# Substitutions in a minibinder against a DUF2442 protein

The target was a DUF2442 domain-containing protein from Streptomycetaceae.

Target sequence: MSTAFDLDVWVREARRTPFPFTLSGVLFELPPAGELDKELLKKVNLDAPSATDIETLLKAGLGEQWPRFDEIPVPLAALGELFRQWQKHEGTPLGESPASTDS

Starting binder: DGEDEEEYRRLLLRLRFLLFQLAMALYREDARQRGVSLEEPIRFLAEWAAEFIAENDVDEMIEYVLRNGGEDARRFFAAVLEEARRLLA

Co-folded model of the target and the binder:
């Protein structure tokens, strides 16, 4: 948490709304897929992805939440469904007054 | 800005396809572990694949997987694509 106005933080907060999901009663959030660090996509094998790439993507998306997520057993099909829902989620721009669309 | 928007769309497409490939592997392995047929996963994934094909030019990415994937992955993907083509017809 920043104690001063930080332009880097402000740019980050111009992001879209995250994708929320629950697992075993715990709320998790993933950034919209397009907001993942581009350097991450260079680290995964986009042509023949593996279980290591799953872990890499989820670690990057969940950040501080990853250790908690990692402790919870997830059926393989449910993880596949998580990826389906994640890739469909586009979010609403946070910096463009998203509240006006719901009010 | 047009340059950033085009790059964003391209990366998003690559990421969505990556998630699709991972989901295919996960559903295939789930069915294997439970000892059930792949018929249901194929139908479900075919709906997803049809959306990809209808919305995007993904032919190169699909061809790459069909040429370079492991035997089980290629056969499964081919079955998903066959069903997707029926949905698009």
């Amino acid at each position: 948490m920043s104690t001063a106005f930080d332009l880097d933080v402000w740019v980050r907060e111009a992001r879209r709304t995250p994708f929320p999901f629950t697992l075993s009663g715990v709320l998790f959030e993933l950034p919209p897929a397009g907001e993942l660090d581009k350097e991450l996509l260079k680290k995964v094998n986009l042509d023949a992805p593996s279980a290591t790439d799953i872990e890499t993507l989820l670690k990057a998306g969940l950040g501080e939440q990853w250790p908690r997520f990692d402790e919870i057993p997830v059926p393989l099909a449910a993880l596949g469904e998580l990826f389906r829902q994640w890739q469909k989620h586009e979010g609403t721009p946070l910096g463009e007054s998203p509240a006006s669309t719901d009010s | 800005d047009g340059e950033d928007e085009e790059e964003y769309r391209r990366l998003l497409l690559r990421l969505r396809f990556l998630l699709f490939q991972l989901a295919m592997a996960l559903y295939r392995e789930d069915a294997r572990q439970r000892g059930v047929s792949l018929e249901e996963p194929i139908r479900f994934l075919a709906e997803w694949a049809a959306e990809f094909i209808a919305e995007n030019d993904v032919d190169e990415m699909i061809e790459y997987v069909l040429r370079n994937g492991g035997e089980d992955a290629r056969r499964f993907f081919a079955a998903v694509l066959e069903e997707a083509r029926r949905l698009l017809a």

All structures and binding effects here were predicted by computation, and none was measured.

## Design 1: L15D+R16A+L19V

In the binder's first helix, Leu15 touched target Ala33, Leu36 and Leu41, Arg16 hydrogen-bonded to target Gln87, and Leu19 met target Phe83, Trp86 and Gln87. The predicted effect was strongly negative, so the starting binder remained the working design. No reliable complex emerged, possibly because burying charged aspartate among nonpolar side chains is costly.

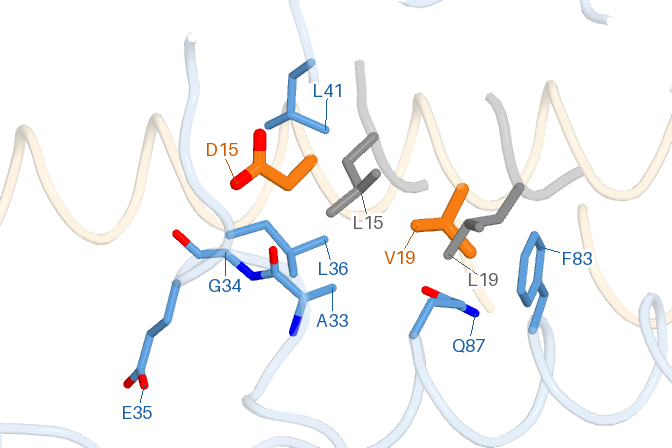
L19V and L15D near target Leu36, Leu41 and Phe83, with old side chains gray, new ones orange and target residues blue. Throughout, dashed lines are the polar contacts of just the one model drawn; a bond that most other predictions lack is treated as absent in the text.

## Design 2: Y27V+F44G

Binder Tyr27 lay against target Ala77 and Gly80, hydrogen-bonding to Glu81 and the Ala77 backbone. Second-helix Phe44 grazed target Glu81 and Arg84. The pair was predicted to be very harmful, and the binder's placement became uncertain. Valine's inability to form those hydrogen bonds may have contributed.

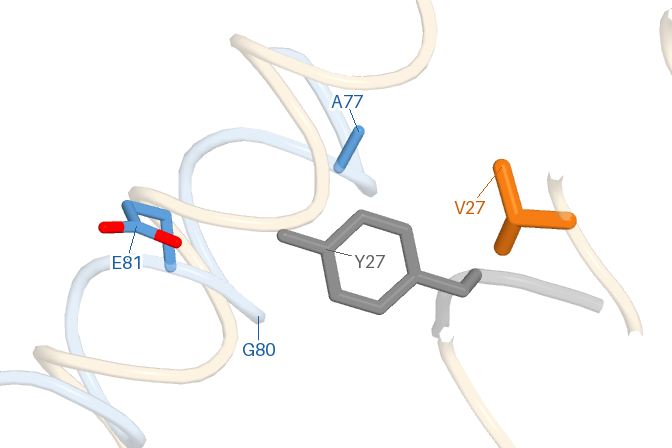
Y27V, overlaid on the earlier pose, beside target Ala77, Gly80 and Glu81.

## Design 3: R14A+E29G

On the binder's first helix, Arg14 brushed target Leu46 and Glu29 rested on target Leu76. The predicted effect was negative. There was no dependable pose to explain it, though flexible glycine may have loosened the helix.

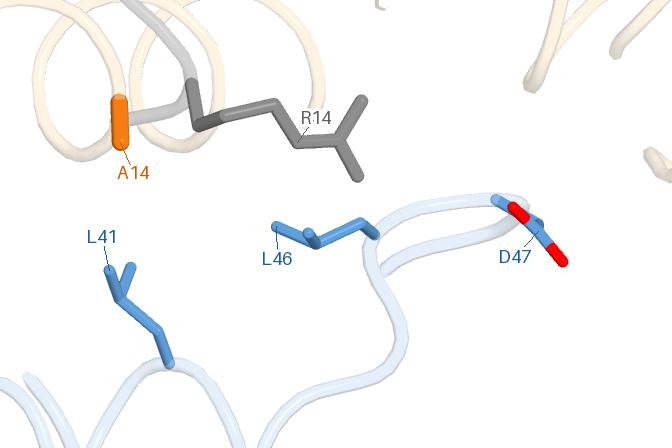
R14A near target Leu41, Leu46 and Asp47.

## Design 4: R16S+L22Y+Y27N

Binder Leu22 sat among target Pro49, Ile54, Leu57 and Phe83, while binder Arg16 and Tyr27 hydrogen-bonded to target Gln87 and Glu81, respectively. Replacing all three was predicted to be very harmful. No trustworthy pose resulted; perhaps tyrosine was too bulky and polar for leucine's hydrophobic pocket.

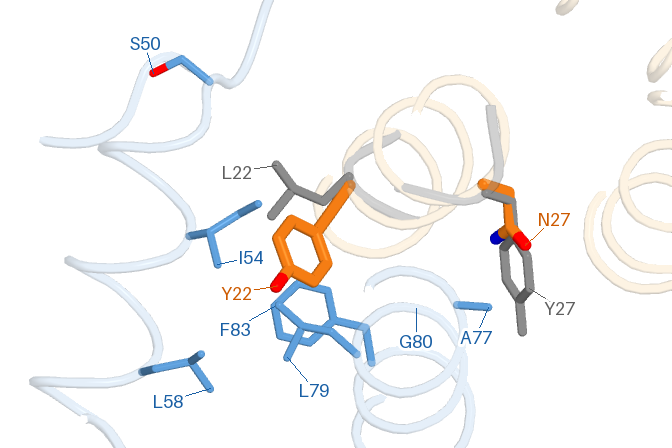
L22Y and Y27N, overlaid on the earlier pose, near target Ile54, Ala77 and Phe83.

## Design 5: L22M+Y64F

Binder Leu22 occupied that same pocket, and third-helix Tyr64 touched target Asp47. The predicted effect was strongly positive, and this became the working design.

Met22 kept leucine's partners and added target Asp53, while Phe64 stayed against Asp47. Binder Ala23 gained target Phe83 and Arg84, although binder Glu7 lost its salt bridge to target Lys38. Long, flexible methionine plausibly fitted the pocket better, but neither substitution was tested alone.

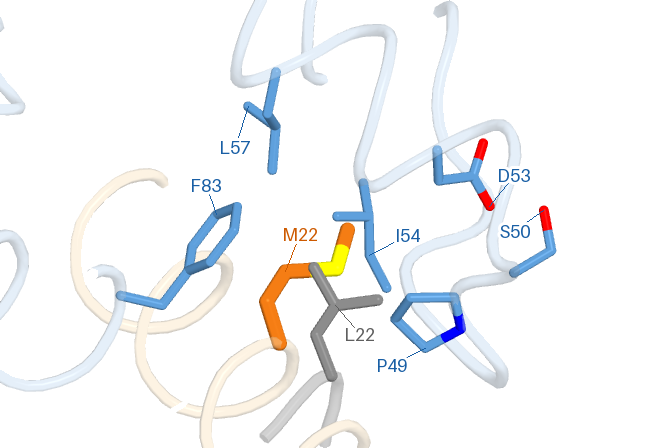
L22M among target Pro49, Asp53, Ile54, Leu57 and Phe83.

## Design 6: L26W+Q33Y

Further along the binder's first helix, Leu26 contacted target Ile54, Leu79, Gly80 and Phe83, and Gln33 met target Leu76. These substitutions had a strongly negative predicted effect. The complex could not be modelled reliably, perhaps because tryptophan overfilled leucine's space.

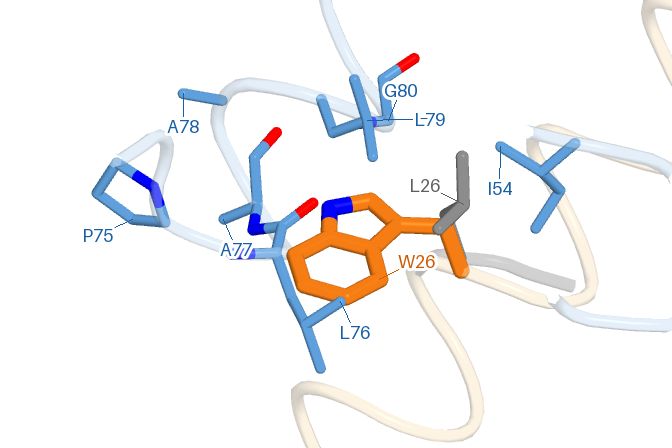
L26W, overlaid on the earlier pose, near target Ile54, Leu79 and Gly80.

## Design 7: D30P+Q33E

Binder Asp30 leaned on target Leu76 and Ala77, and binder Gln33 also touched Leu76. The change was predicted to be very harmful and left the pose unresolved. Proline lacks the backbone hydrogen that helices rely on, so it probably distorted the first helix.

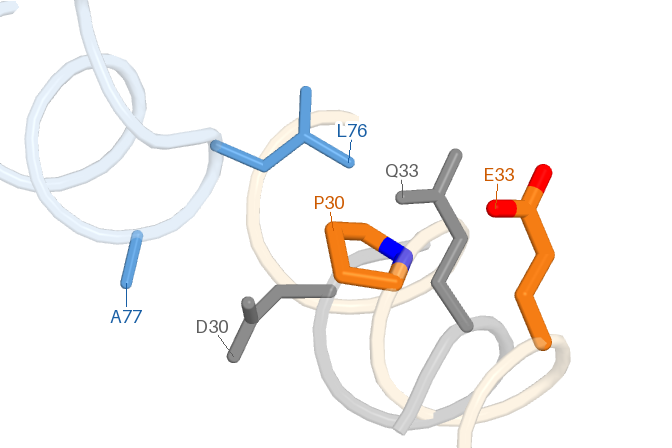
D30P and Q33E, overlaid on the earlier pose, beside target Leu76 and Ala77.

## Design 8: L15F+L19S+M22N

Binder Leu15, Leu19 and Met22 covered a hydrophobic stretch including target Leu36, Leu41, Ile54, Phe83 and Trp86. A large negative effect was predicted, with no credible binding arrangement. Small, polar serine and asparagine probably covered this surface poorly.

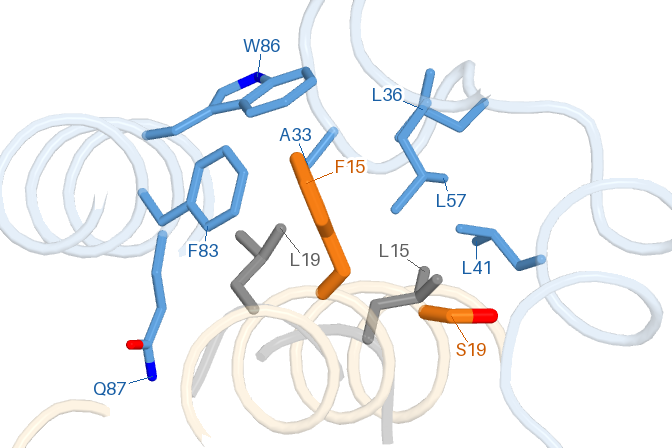
L15F and L19S near target Leu36, Leu41, Phe83 and Trp86.

## Design 9: L15M+A23W+Q33N

Binder Leu15 touched target Ala33, Leu36 and Leu41; binder Ala23 faced target Phe83 and Arg84; binder Gln33 met target Leu76. Together, the substitutions were predicted to be very harmful.

Met15 traded target Ala33 for Leu40, and Asn33 only skimmed Leu76. Trp23 hydrogen-bonded to the target's Gly80 backbone but lost Phe83. Binder Trp48 also lost its packing against target Arg84, suggesting that the new ring crowded its neighbours.

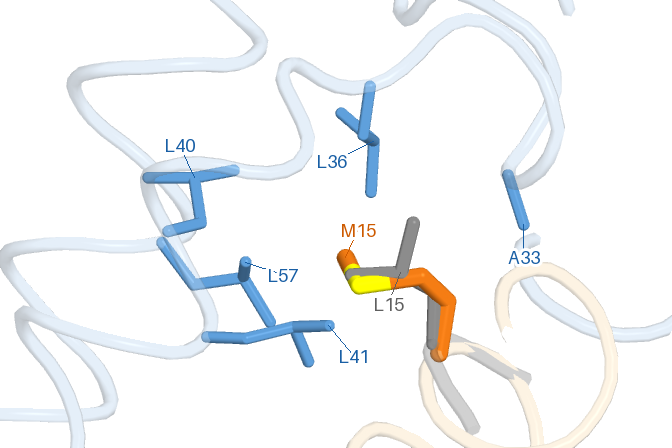
L15M near target Ala33, Leu36, Leu40 and Leu41.

## Design 10: F44E+N68R

Binder Phe44 lay against target Arg84, and third-helix Asn68 against target Asp47. The predicted effect was strongly negative. Despite complementary charges, Glu44 made no lasting contact and Arg68 hardly reached Asp47. Packing seems to have been given up with no salt bridge in return.

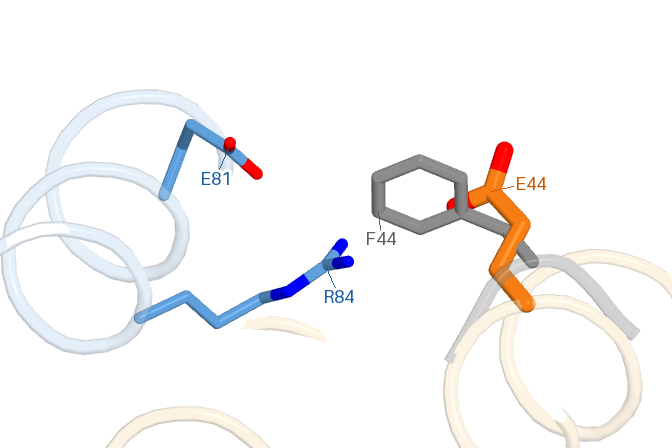
F44E near target Glu81 and Arg84.

## Design 11: R14G+L26F

Binder Arg14 touched target Leu41, while binder Leu26 nestled among target Ile54, Leu79, Gly80 and Phe83. This pair was predicted to be very harmful and gave no reliable pose. An aromatic ring may again have crowded position 26, or glycine may have weakened the helix.

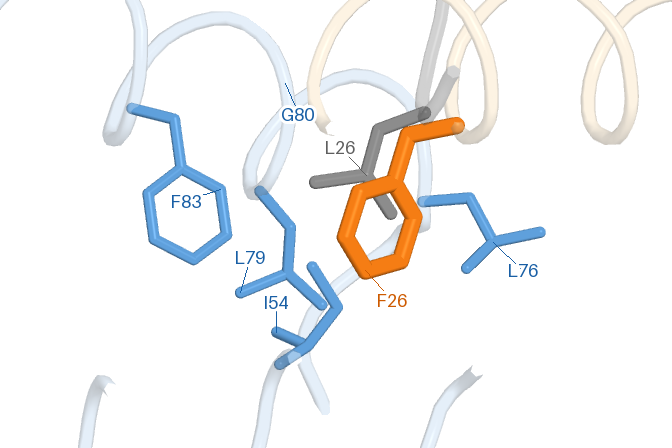
L26F among target Ile54, Leu79, Gly80 and Phe83.

## Design 12: L18W+Y27H

First-helix Leu18 contacted target Val44, Leu46 and Leu57, and binder Tyr27 hydrogen-bonded to target Glu81. The prediction was strongly negative.

The binder shifted, with Trp18 leaving target Val44 and reaching Pro49, Asp53 and Ile54. His27 touched target Ala77 and Gly80 without bonding to Glu81, and binder Gln21 lost its hydrogen bond to the target's Leu46 backbone. The added packing apparently could not offset these losses.

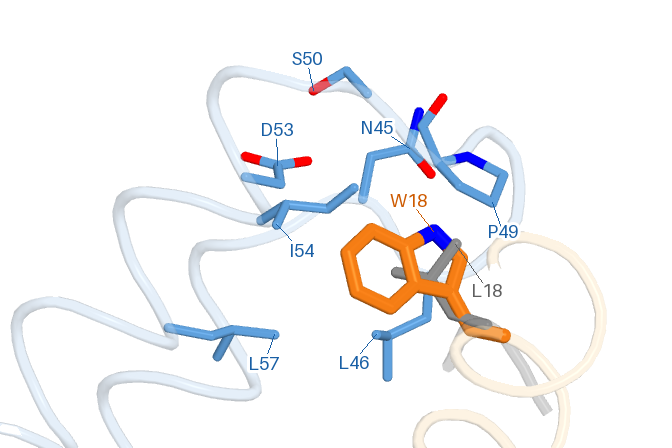
L18W near target Leu46, Pro49 and Ile54, with the old binder overlaid on the new pose.

## Design 13: Y8A+F64R

First-helix Tyr8 only grazed target Gly34, and binder Phe64 rested against target Asp47. The substitutions were predicted to be helpful and were carried into the working design.

Ala8 had no stable contact, whereas Arg64 formed a salt bridge with Asp47. Binder Leu18, Leu19 and Tyr27 gained target Pro49, Leu57 and Ala77, respectively. A positive charge likely suited aspartate better than a phenyl ring did, though Y8A may have contributed.

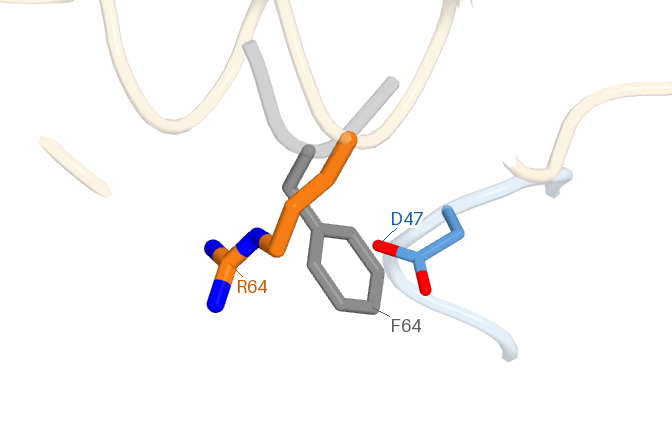
F64R beside target Asp47.

## Design 14: L19I+D30G+L45T

Binder Leu19 touched target Leu57, Phe83, Trp86 and Gln87. Binder Asp30 met target Leu76 and Ala77, and second-helix Leu45 brushed target Arg84. The combination was predicted to be harmful.

Ile19 kept the same partners, but Gly30 retained only faint contact and Thr45 had nothing steady. Binder Arg16 gained a salt bridge to target Glu90, which may have been outweighed by looser packing around target Leu76 and Ala77.

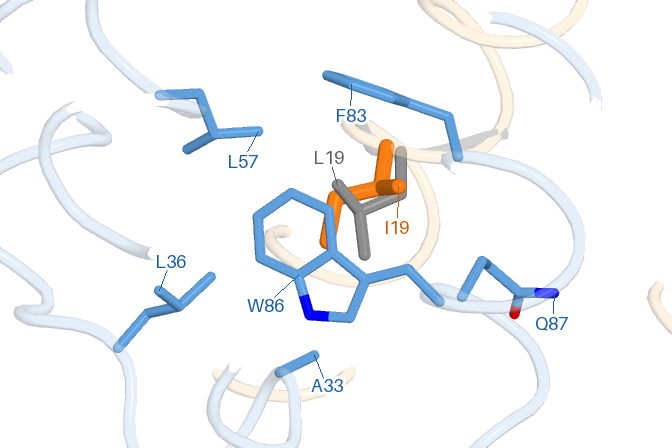
L19I near target Leu57, Phe83, Trp86 and Gln87.

## Design 15: L26W+F52S+G69R

Binder Leu26 sat beside target Ile54, Leu79, Gly80 and Phe83. Second-helix Phe52 touched target Gln87, and Gly69, in a binder loop, skimmed target Asp47 and Ala48. The predicted effect was strongly negative, with no dependable complex. Crowding at position 26 would fit designs 6 and 11 too, although it was never tested in isolation.

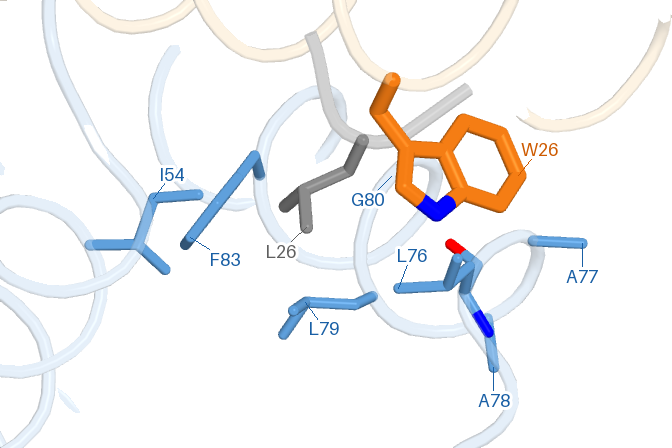
L26W among target Ile54, Leu79, Gly80 and Phe83.

## Design 16: R16T+W48K

Binder Arg16 lightly touched target Ala33 and Gln87. Second-helix Trp48 lay across target Arg84, Gln87 and Lys88, hydrogen-bonding to Gln87. Replacing both was predicted to be very harmful, and the pose was uncertain. The target's Arg84 and Lys88 may have repelled the new lysine.

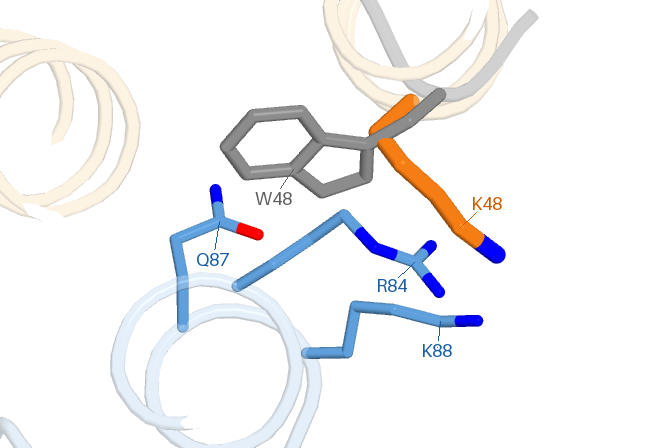
W48K, overlaid on the earlier pose, facing target Arg84, Gln87 and Lys88.

## Design 17: D1S+L19M+W48D

The binder's terminal Asp1 had no steady partner. Binder Leu19 met target Leu57, Phe83, Trp86 and Gln87, and binder Trp48 covered target Arg84, Gln87 and Lys88. A positive effect was predicted, making this the working design.

Ser1 stayed free, Met19 added target Ala33, and Asp48 formed salt bridges with Arg84 and Lys88. Binder Arg14 also gained a hydrogen bond to the target's Leu46 backbone. Charge pairing would explain the contrast with lysine in design 16, but methionine's reach may also have helped.

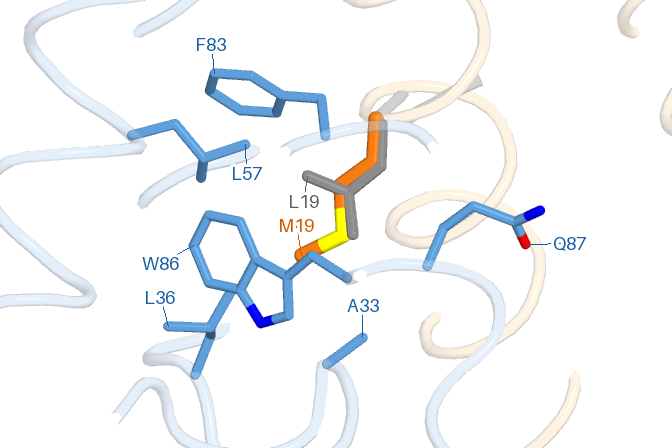
L19M among target Ala33, Leu57, Phe83, Trp86 and Gln87.

## Design 18: A25F+F52M

First-helix Ala25 had no consistent target contact, and binder Phe52 touched target Gln87. The pair was predicted to be harmless but no real improvement, so the working design stayed unchanged. Phe25 reached target Ser50, Ala51 and Ile54, while Met52 kept Gln87. The contacts did not explain why extra packing brought no gain.

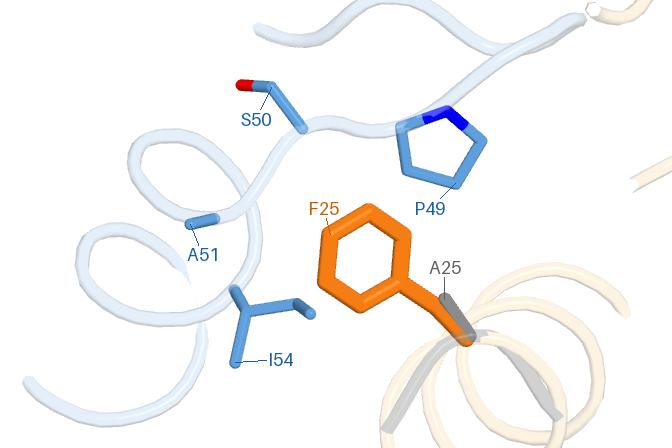
A25F near target Pro49, Ser50, Ala51 and Ile54.

## What the predictions favored

Design 17 was the best overall, with predicted binding far better than that of the starting binder. It carried D1S+Y8A+L19M+L22M+W48D+Y64R.

Final binder: SGEDEEEARRLLLRLRFLMFQMAMALYREDARQRGVSLEEPIRFLAEDAAEFIAENDVDEMIERVLRNGGEDARRFFAAVLEEARRLLA

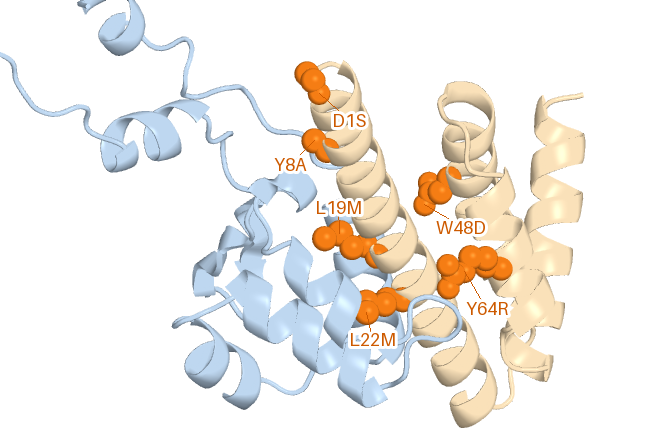
The final complex, with the target pale blue, the binder pale orange and side chains that differ from the start as orange spheres.

Because substitutions always came in groups, preferences at single positions remained inferences. The binder's first helix carried most of the interface. There the predictions favored nonpolar, nonaromatic side chains against the target's hydrophobic surface: leucine at 11, 12, 15, 18 and 26, flexible methionine at 19 and 22, and small alanine at 23.

Around this core, they favored matched polar groups. Binder Tyr27 hydrogen-bonded to target Glu81 and the Ala77 backbone, binder Arg14 and Gln21 to the target's Leu46 backbone, and binder Arg16 to target Gln87. An acidic residue at binder position 48 suited target Arg84 and Lys88, and a basic one at 64 suited target Asp47.

The predictions disfavored designs with polar residues at binder positions 15, 19 or 22, aromatic rings at 18, 22, 23 or 26, or glycine or proline introduced into the first helix. They also went against replacing Tyr27, placing a positive charge at 48, and trading the packing at 44 and 68 for charges that formed no salt bridge.